# Substitutions in a minibinder against a bacterial XRE family transcriptional regulator

The starting design was a helical minibinder of 83 residues that could not be placed with confidence on its target, a bacterial XRE family transcriptional regulator. All structures and binding outcomes described here are computational estimates, and none was measured.

Target sequence: MYPTPMTFDVARAGRALAQVSARTLATAAGLEKEQLRRFEKGLADLRVDERLRLEKALLKYGVGLVPEDEFGGAGVRRIFSAEKSRRIKAMENEGGPAYEDDI

Starting design: SKEQDRLLARIRKGDKQAEKEADKVIKGYERQIRRMERELARLRSQPKTKKNKRQISDLEFDLYVVRFDKDAFIIYKNEAIAN

Folding the sequences together gives this model.
């Protein structure tokens, strides 16, 4: 099943759920703040690669996409507890897959 | 990653060896996912102490991230082949 690109309204909901500023999220996604703001308002598009980077940034802050299925449309949810989300916001912990480092 | 970006650039140029290398990257993700799933099952079989619950939660997150990275790379590979 191919991932459905994140729409602007789902992205806006995701940032709200992640409880981070547009500046913080844009920086994490490698986007400019205004670029993100325009996308969230439906005023500009993001390329597929930019949307994927935004998805990854939301995931860093504990918010994941819920894909559309036969019972409901696309959305967002917290991937882990509010406690873990606070720990991640307080400190950056990013590592690549252990396999890639072992090669 | 930079290595993956270079690989995708070769695929866009029609490099069939690069396609095979991309398939190996995907298989690497799949092996890592299986390893993590086994560890998660092991942790879930242990007594539910505060430490155990934290270890499970942390591993569940890491697993989600690795699955995302695999799926994203597959999307990039397919786009590179189509171009």
């Amino acid at each position: 099943m191919y991932p459905t690109p994140m729409t602007f309204d789902v992205a806006r909901a995701g940032r709200a759920l992640a409880q981070v500023s547009a500046r913080t999220l844009a920086t994490a996604a490698g986007l400019e703040k205004e670029q993100l703001r325009r996308f969230e308002k439906g005023l500009a598009d993001l390329r597929v690669d930019e949307r994927l980077r935004l998805e990854k940034a939301l995931l860093k802050y504990g918010v994941g996409l819920v894909p559309e299925d036969e019972f409901g449309g696309a959305g967002v949810r917290r991937i882990f507890s509010a406690e873990k989300s606070r720990r991640i916001k307080a400190m950056e912990n990013e590592g690549g897959p252990a396999y890639e480092d072992d090669i | 990653s930079k290595e993956q970006d270079r690989l995708l650039a070769r695929i866009r140029k029609g490099d069939k060896q690069a396609e095979k290398e991309a398939d190996k990257v995907i298989k690497g993700y799949e092996r890592q996912i299986r390893r993590m799933e086994r560890e998660l099952a092991r942790l879930r079989s242990q007594p539910k102490t505060k430490k155990n619950k934290r270890q499970i939660s942390d591993l569940e997150f890491d697993l989600y991230v690795v699955r995302f990275d695999k799926d994203a790379f597959i999307i990039y590979k397919n786009e590179a082949i189509a171009n």

Each round altered the incumbent, meaning the best design up to that point, and was judged against it. All substitutions were in the binder.

Round 1. Arginine was put in place of Gln32 in helix 2, and asparagine in place of Ala82 in helix 3. Neither original residue had contacts that could be assigned. Predicted binding was essentially unchanged, and the starting design remained the incumbent. The variant also lacked a reliable placement.

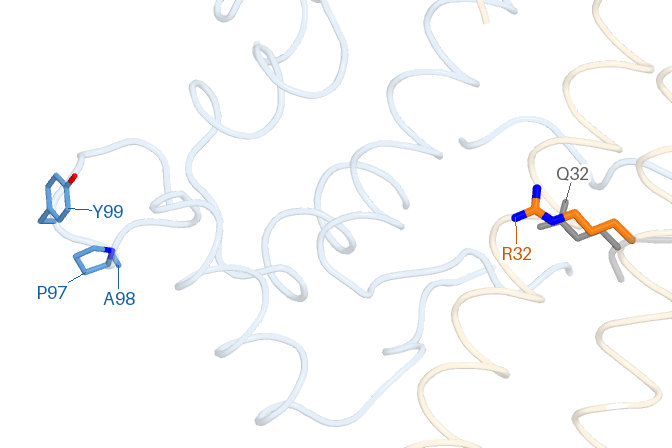
Arginine in place of Gln32, with target Pro97, Ala98 and Tyr99; the old side chain is gray, the new one orange and the target's residues blue. The close-ups each come from a single predicted structure, whose polar contacts are dashed; some don't hold up in repeat predictions, and the text doesn't count them.

Round 2. Helix 3 received arginine in place of Tyr64 and aspartate in place of Glu79, two residues with no established partners. The result was a large predicted gain, and both substitutions were carried forward. The binder now took a defined position, with Arg64 against target Leu59 and Ile79, while Asp79 made no consistent contact. The aliphatic stem of arginine may have covered those hydrophobic residues, although the two substitutions were not tested separately.

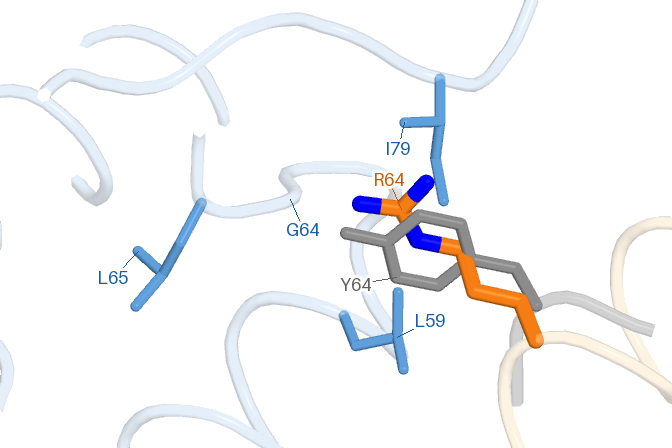
Arginine in place of Tyr64, with target Leu59, Gly64, Leu65 and Ile79.

Round 3. Phenylalanine was tried in place of Ile75, a helix 3 residue that rested on target Pro3 and Leu52. Predicted affinity was far lower, so isoleucine stayed. The variant could no longer be placed reliably, which suggested that this site accommodated a branched aliphatic side chain better than a larger, flat ring.

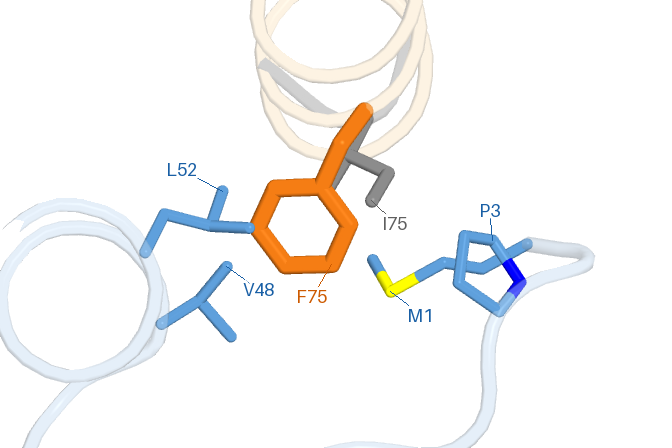
Phenylalanine in place of Ile75, overlaid on the earlier design's pose, with target Met1, Pro3, Val48 and Leu52.

Round 4. Arginine went in place of Lys13 in helix 1, and glycine in place of Pro47 in a loop. Neither position had been in regular contact with the target. Predicted binding stayed about level, and the incumbent was retained. The new residues did not engage the target either, which probably explained the lack of effect.

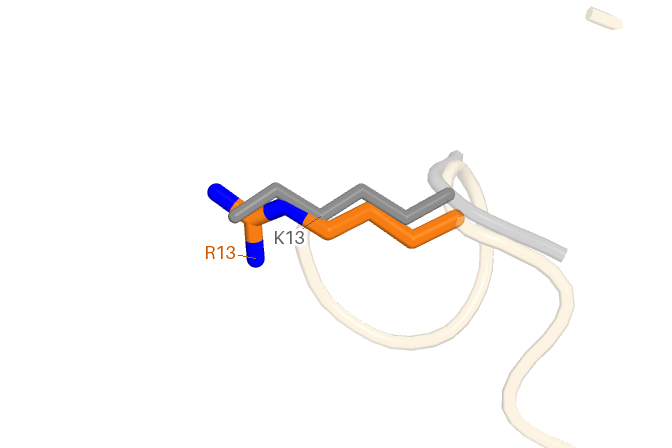
Arginine in place of Lys13, with no target residue near enough to be drawn.

Round 5. Tryptophan was introduced in place of Arg64, which lay against target Leu59 and Ile79. Predicted binding was much stronger, and this variant became the incumbent. Trp64 kept both contacts and also reached target Gly64, Leu65 and Arg77, all in strands. Elsewhere, binder Ser57 gained a hydrogen bond to target Lys84, and binder Asp71 and Ile74 met target Pro3. The broad indole ring probably covered this largely nonpolar patch more fully and helped seat the rest of helix 3.

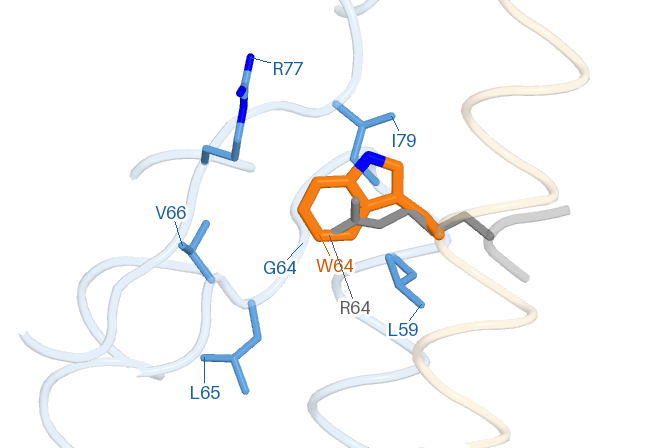
Tryptophan in place of Arg64, with target Leu59, Gly64, Leu65, Val66, Arg77 and Ile79.

Round 6. Asparagine in place of Trp64 was combined with tryptophan in place of Phe68. Trp64 covered the patch just described, and Phe68, one helical turn along, lay across target Leu52, Glu55, Lys56 and Leu59. A large predicted loss followed, and neither substitution was kept. No dependable binding position remained. The small polar asparagine may have left one patch uncovered, or the new tryptophan may have crowded the other.

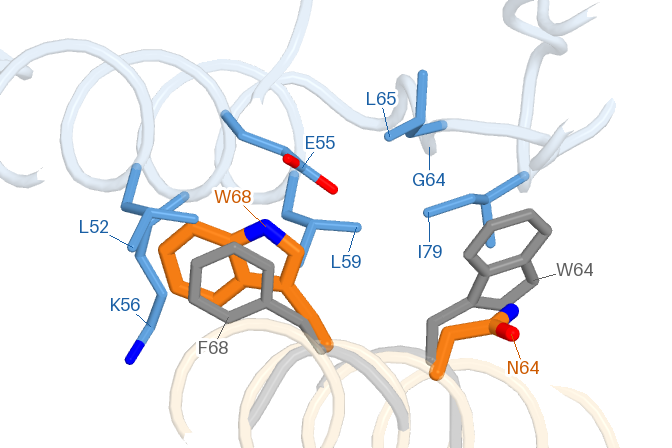
Asparagine in place of Trp64 and tryptophan in place of Phe68, overlaid on the earlier design's pose, with target residues including Leu52, Leu59 and Ile79.

Round 7. This variant had alanine in place of Ile75 and arginine in place of Ala82. Ile75 by now touched target Pro3, Thr4, Pro5 and Leu52, whereas Ala82 had no regular partner. Predicted binding was far weaker, and the incumbent stood. The binder's placement became uncertain. Removing most of a well-packed side chain was the likelier cause, though an effect of Arg82 could not be excluded.

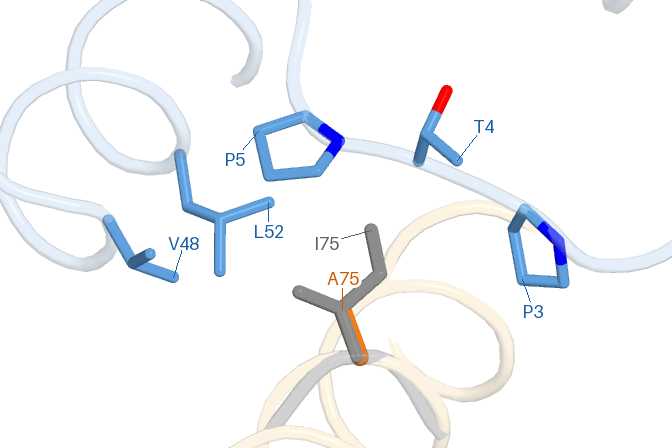
Alanine in place of Ile75, overlaid on the earlier design's pose, with target Pro3, Thr4, Pro5, Val48 and Leu52.

Round 8. Phenylalanine was put in place of Trp64, which spanned target Leu59, Ile79 and the nearby strands, and leucine in place of Tyr76, which met target Asp49 and Leu52 from helix 3. Predicted affinity was lower, and the pair was dropped. Phe64 reached only target Leu59 and Ile79, while Leu76 kept both of tyrosine's partners. Binder Phe61 lost target Ile79, and binder Asp71 and Ile74 lost target Pro3, although contacts appeared with target Tyr2 and Val48. Either smaller side chain could have reduced the buried surface.

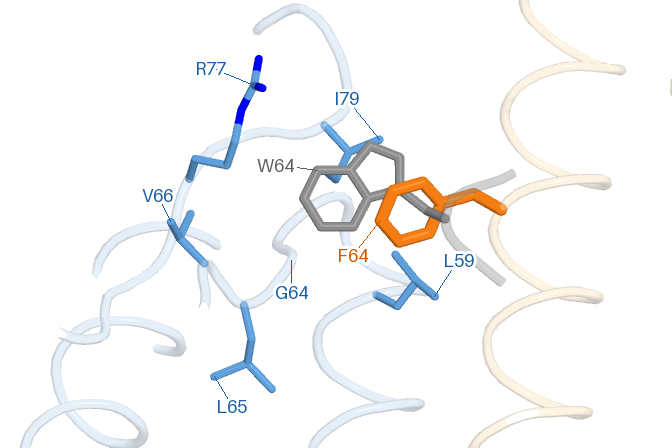
Phenylalanine in place of Trp64, with target Leu59, Gly64, Leu65, Val66, Arg77 and Ile79.

Round 9. Tyrosine was tested in place of Trp64, on the same patch, along with asparagine in place of Asp71, a helix 3 residue touching target Pro3. The predicted loss was large, leaving the incumbent as it was. Tyr64 contacted target Leu59 and Ile79 and formed a hydrogen bond to the backbone of target Leu65, while Asn71 had no lasting contact. Binder Ser57, Ala72 and Ile74 lost their interactions with target Lys84, Leu52 and Pro3, respectively. The new hydrogen bond apparently did not compensate for looser packing along the helix.

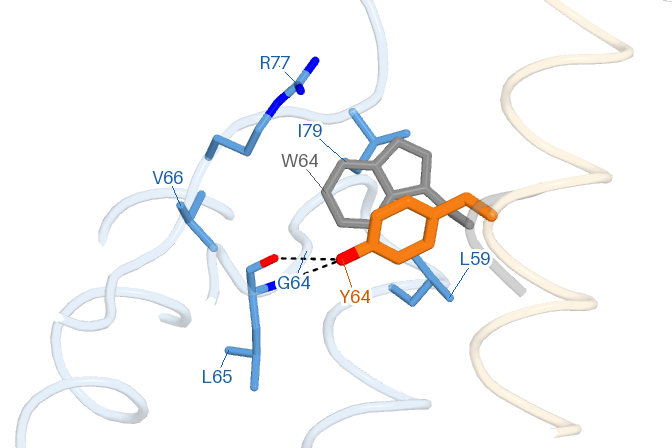
Tyrosine in place of Trp64, with target Leu59, Gly64, Leu65, Val66, Arg77 and Ile79.

Round 10. Helix 3 received asparagine in place of Phe68 and glutamate in place of Ala72. Both original residues touched target Leu52, and Phe68 also covered target Glu55, Lys56 and Leu59. Predicted binding was much weaker, and the variant was set aside. It had no well-defined position on the target. Plausible causes were the loss of the aromatic ring and the addition of a negative charge near target Leu52 and Glu55.

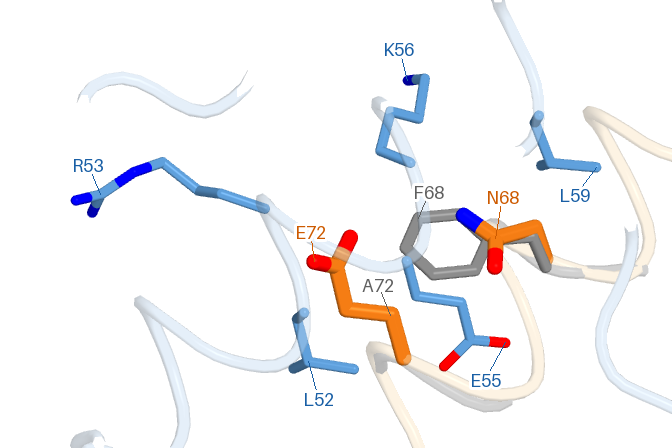
Asparagine in place of Phe68 and glutamate in place of Ala72, overlaid on the earlier design's pose, with target Leu52, Arg53, Glu55, Lys56 and Leu59.

Round 11. Leucine in place of Phe68 was paired with glycine in place of Tyr76. Together the two rings had lain along the target from Asp49 to Leu59. With far lower predicted affinity, the variant did not displace the incumbent. Its contacts could not be assigned. Both substitutions probably removed packing surface, and glycine may also have destabilized helix 3.

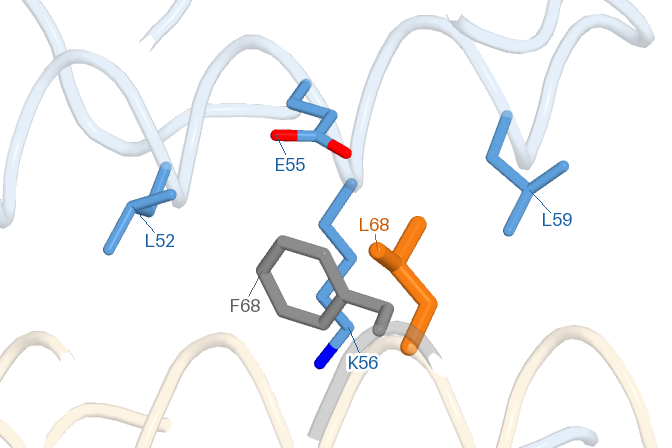
Leucine in place of Phe68, with target Leu52, Glu55, Lys56 and Leu59.

Round 12. Arginine went in place of Val65, which only grazed target Leu59, and asparagine in place of Ile74, which leaned on target Pro3. These helix 3 substitutions gave a large predicted loss and were discarded. The binder again lacked a clear placement. Arginine may have been too bulky or been repelled by target Lys56, and asparagine may have been too polar a partner for the proline ring.

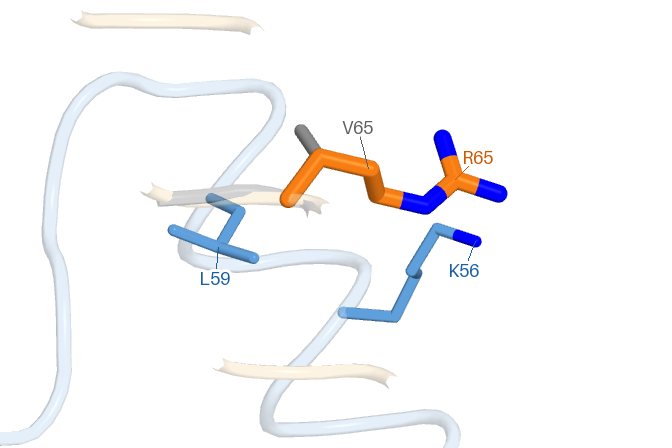
Arginine in place of Val65, overlaid on the earlier design's pose, with target Lys56 and Leu59.

Round 13. Leucine was tested alone in place of Tyr76, which contacted target Asp49 and Leu52. Predicted binding was weaker, so tyrosine was retained. Leu76 touched only target Leu52, and the hydrogen bond from binder Ser57 to target Lys84 disappeared. Tyrosine's longer, flatter side chain probably covered this site better. The loss resembled that in round 8, so Phe64 need not have been the main cause there.

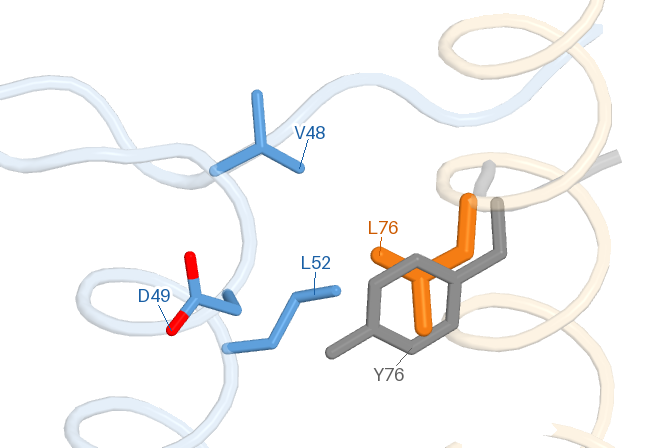
Leucine in place of Tyr76, with target Val48, Asp49 and Leu52.

Round 14. Methionine was put in place of both Ala72, which touched target Leu52, and Tyr76, which touched target Asp49 and Leu52. Predicted affinity was much lower, and the incumbent held. No trustworthy arrangement of the complex emerged. The space at binder position 72 may have been too tight for a long side chain, but removal of the tyrosine ring could also have contributed.

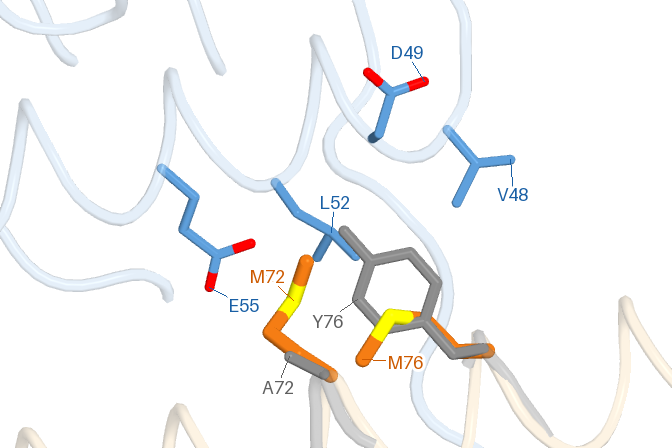
Methionine in place of Ala72 and Tyr76, overlaid on the earlier design's pose, with target Val48, Asp49, Leu52 and Glu55.

Round 15. Tyrosine in place of Phe61 was combined with asparagine in place of Asp71. In helix 3, Phe61 sat against target Leu59, Ile79 and Phe80, and Asp71 against target Pro3. The pair produced a predicted gain, and both were carried forward. Each new residue kept its predecessor's partners, so the contacts did not explain the gain or show which substitution supplied it. The presence of Asn71 here did suggest that the loss in round 9 owed more to Tyr64.

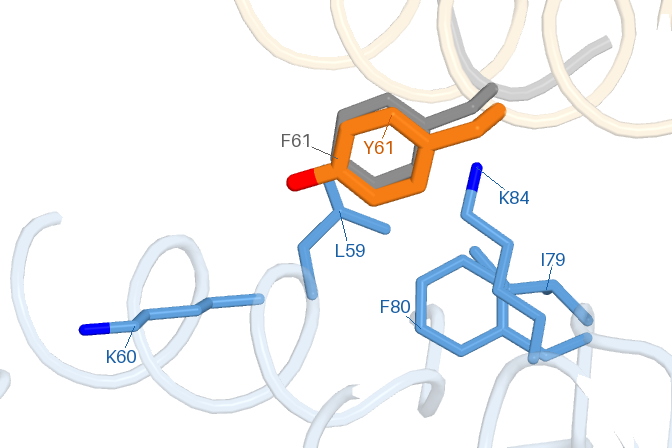
Tyrosine in place of Phe61, with target Leu59, Lys60, Ile79, Phe80 and Lys84.

Round 16. Leucine went in place of Ser57, a helix 3 residue that now only brushed target Lys84, and alanine in place of Ile75, which bridged target Pro3, Thr4, Pro5 and Leu52. Predicted binding was far weaker, and neither was adopted. Leu57 remained marginal, and Ala75 reached only target Leu52. Binder Tyr61 lost target Leu59, while other residues picked up target Tyr2 and Val48. As in round 7, alanine was probably too short to fill the site.

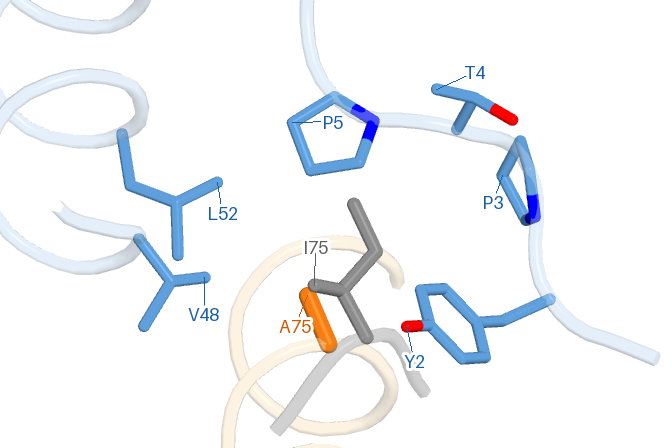
Alanine in place of Ile75, with target Tyr2, Pro3, Thr4, Pro5, Val48 and Leu52.

Round 17. Tyrosine was tried in place of Ile75, at that same site, with leucine in place of Tyr76, the partner of target Asp49 and Leu52. The outcome was a large predicted loss, and the incumbent was kept. Tyr75 lay against target Pro5 and Val48, and Leu76 against target Leu52 alone. Binder Ile74 shifted from target Pro3 to Tyr2, and binder Trp64 lost target Arg77. Because Leu76 alone had cost less in round 13, a ring at position 75 probably added to the loss, consistent with round 3.

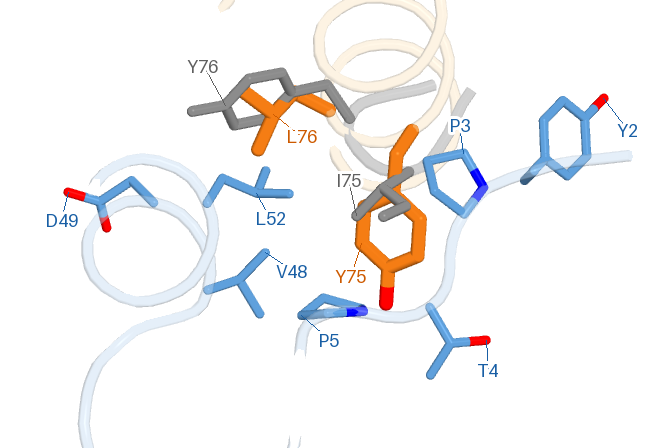
Tyrosine in place of Ile75 and leucine in place of Tyr76, with target residues including Pro3, Pro5, Val48, Asp49 and Leu52.

The best design overall came from round 15, with far stronger predicted binding than the start and a confidently modelled interface. It differed from the start by carrying Tyr61, Trp64, Asn71 and Asp79.

Final design: SKEQDRLLARIRKGDKQAEKEADKVIKGYERQIRRMERELARLRSQPKTKKNKRQISDLEYDLWVVRFDKNAFIIYKNDAIAN

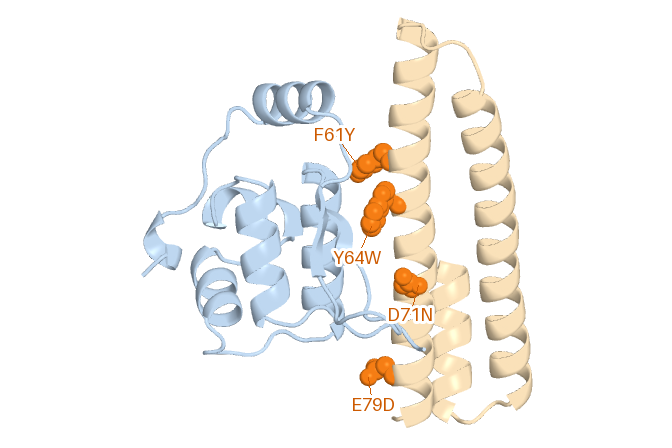
The whole final complex, with the target pale blue, the binder pale orange and the side chains that differ from the start as orange spheres.

For this target, the predictions favored a largely hydrophobic face along binder helix 3. At one end, aromatic Tyr61 and Trp64 covered the surface around target Leu59 and Ile79, with tryptophan reaching furthest across the strands, and binder Asp58 formed a salt bridge with target Lys84. In the middle, Phe68 lay along the target helix and the small Ala72 fitted beside target Leu52. Binder Asn71, Ile74 and Ile75 gathered around target Pro3, with a branched aliphatic side chain preferred at position 75, and aromatic Tyr76 covered target Asp49 and Leu52.

The predictions most directly disfavored phenylalanine at binder position 75, leucine at 76, and arginine rather than tryptophan at 64. Paired substitutions also argued, less conclusively, against alanine or tyrosine at 75, asparagine or tyrosine at 64, replacing Phe68, enlarging Ala72, and putting charged or polar residues at 65 and 74. The substitutions at 13 and 47, away from the interface, left predicted binding about the same.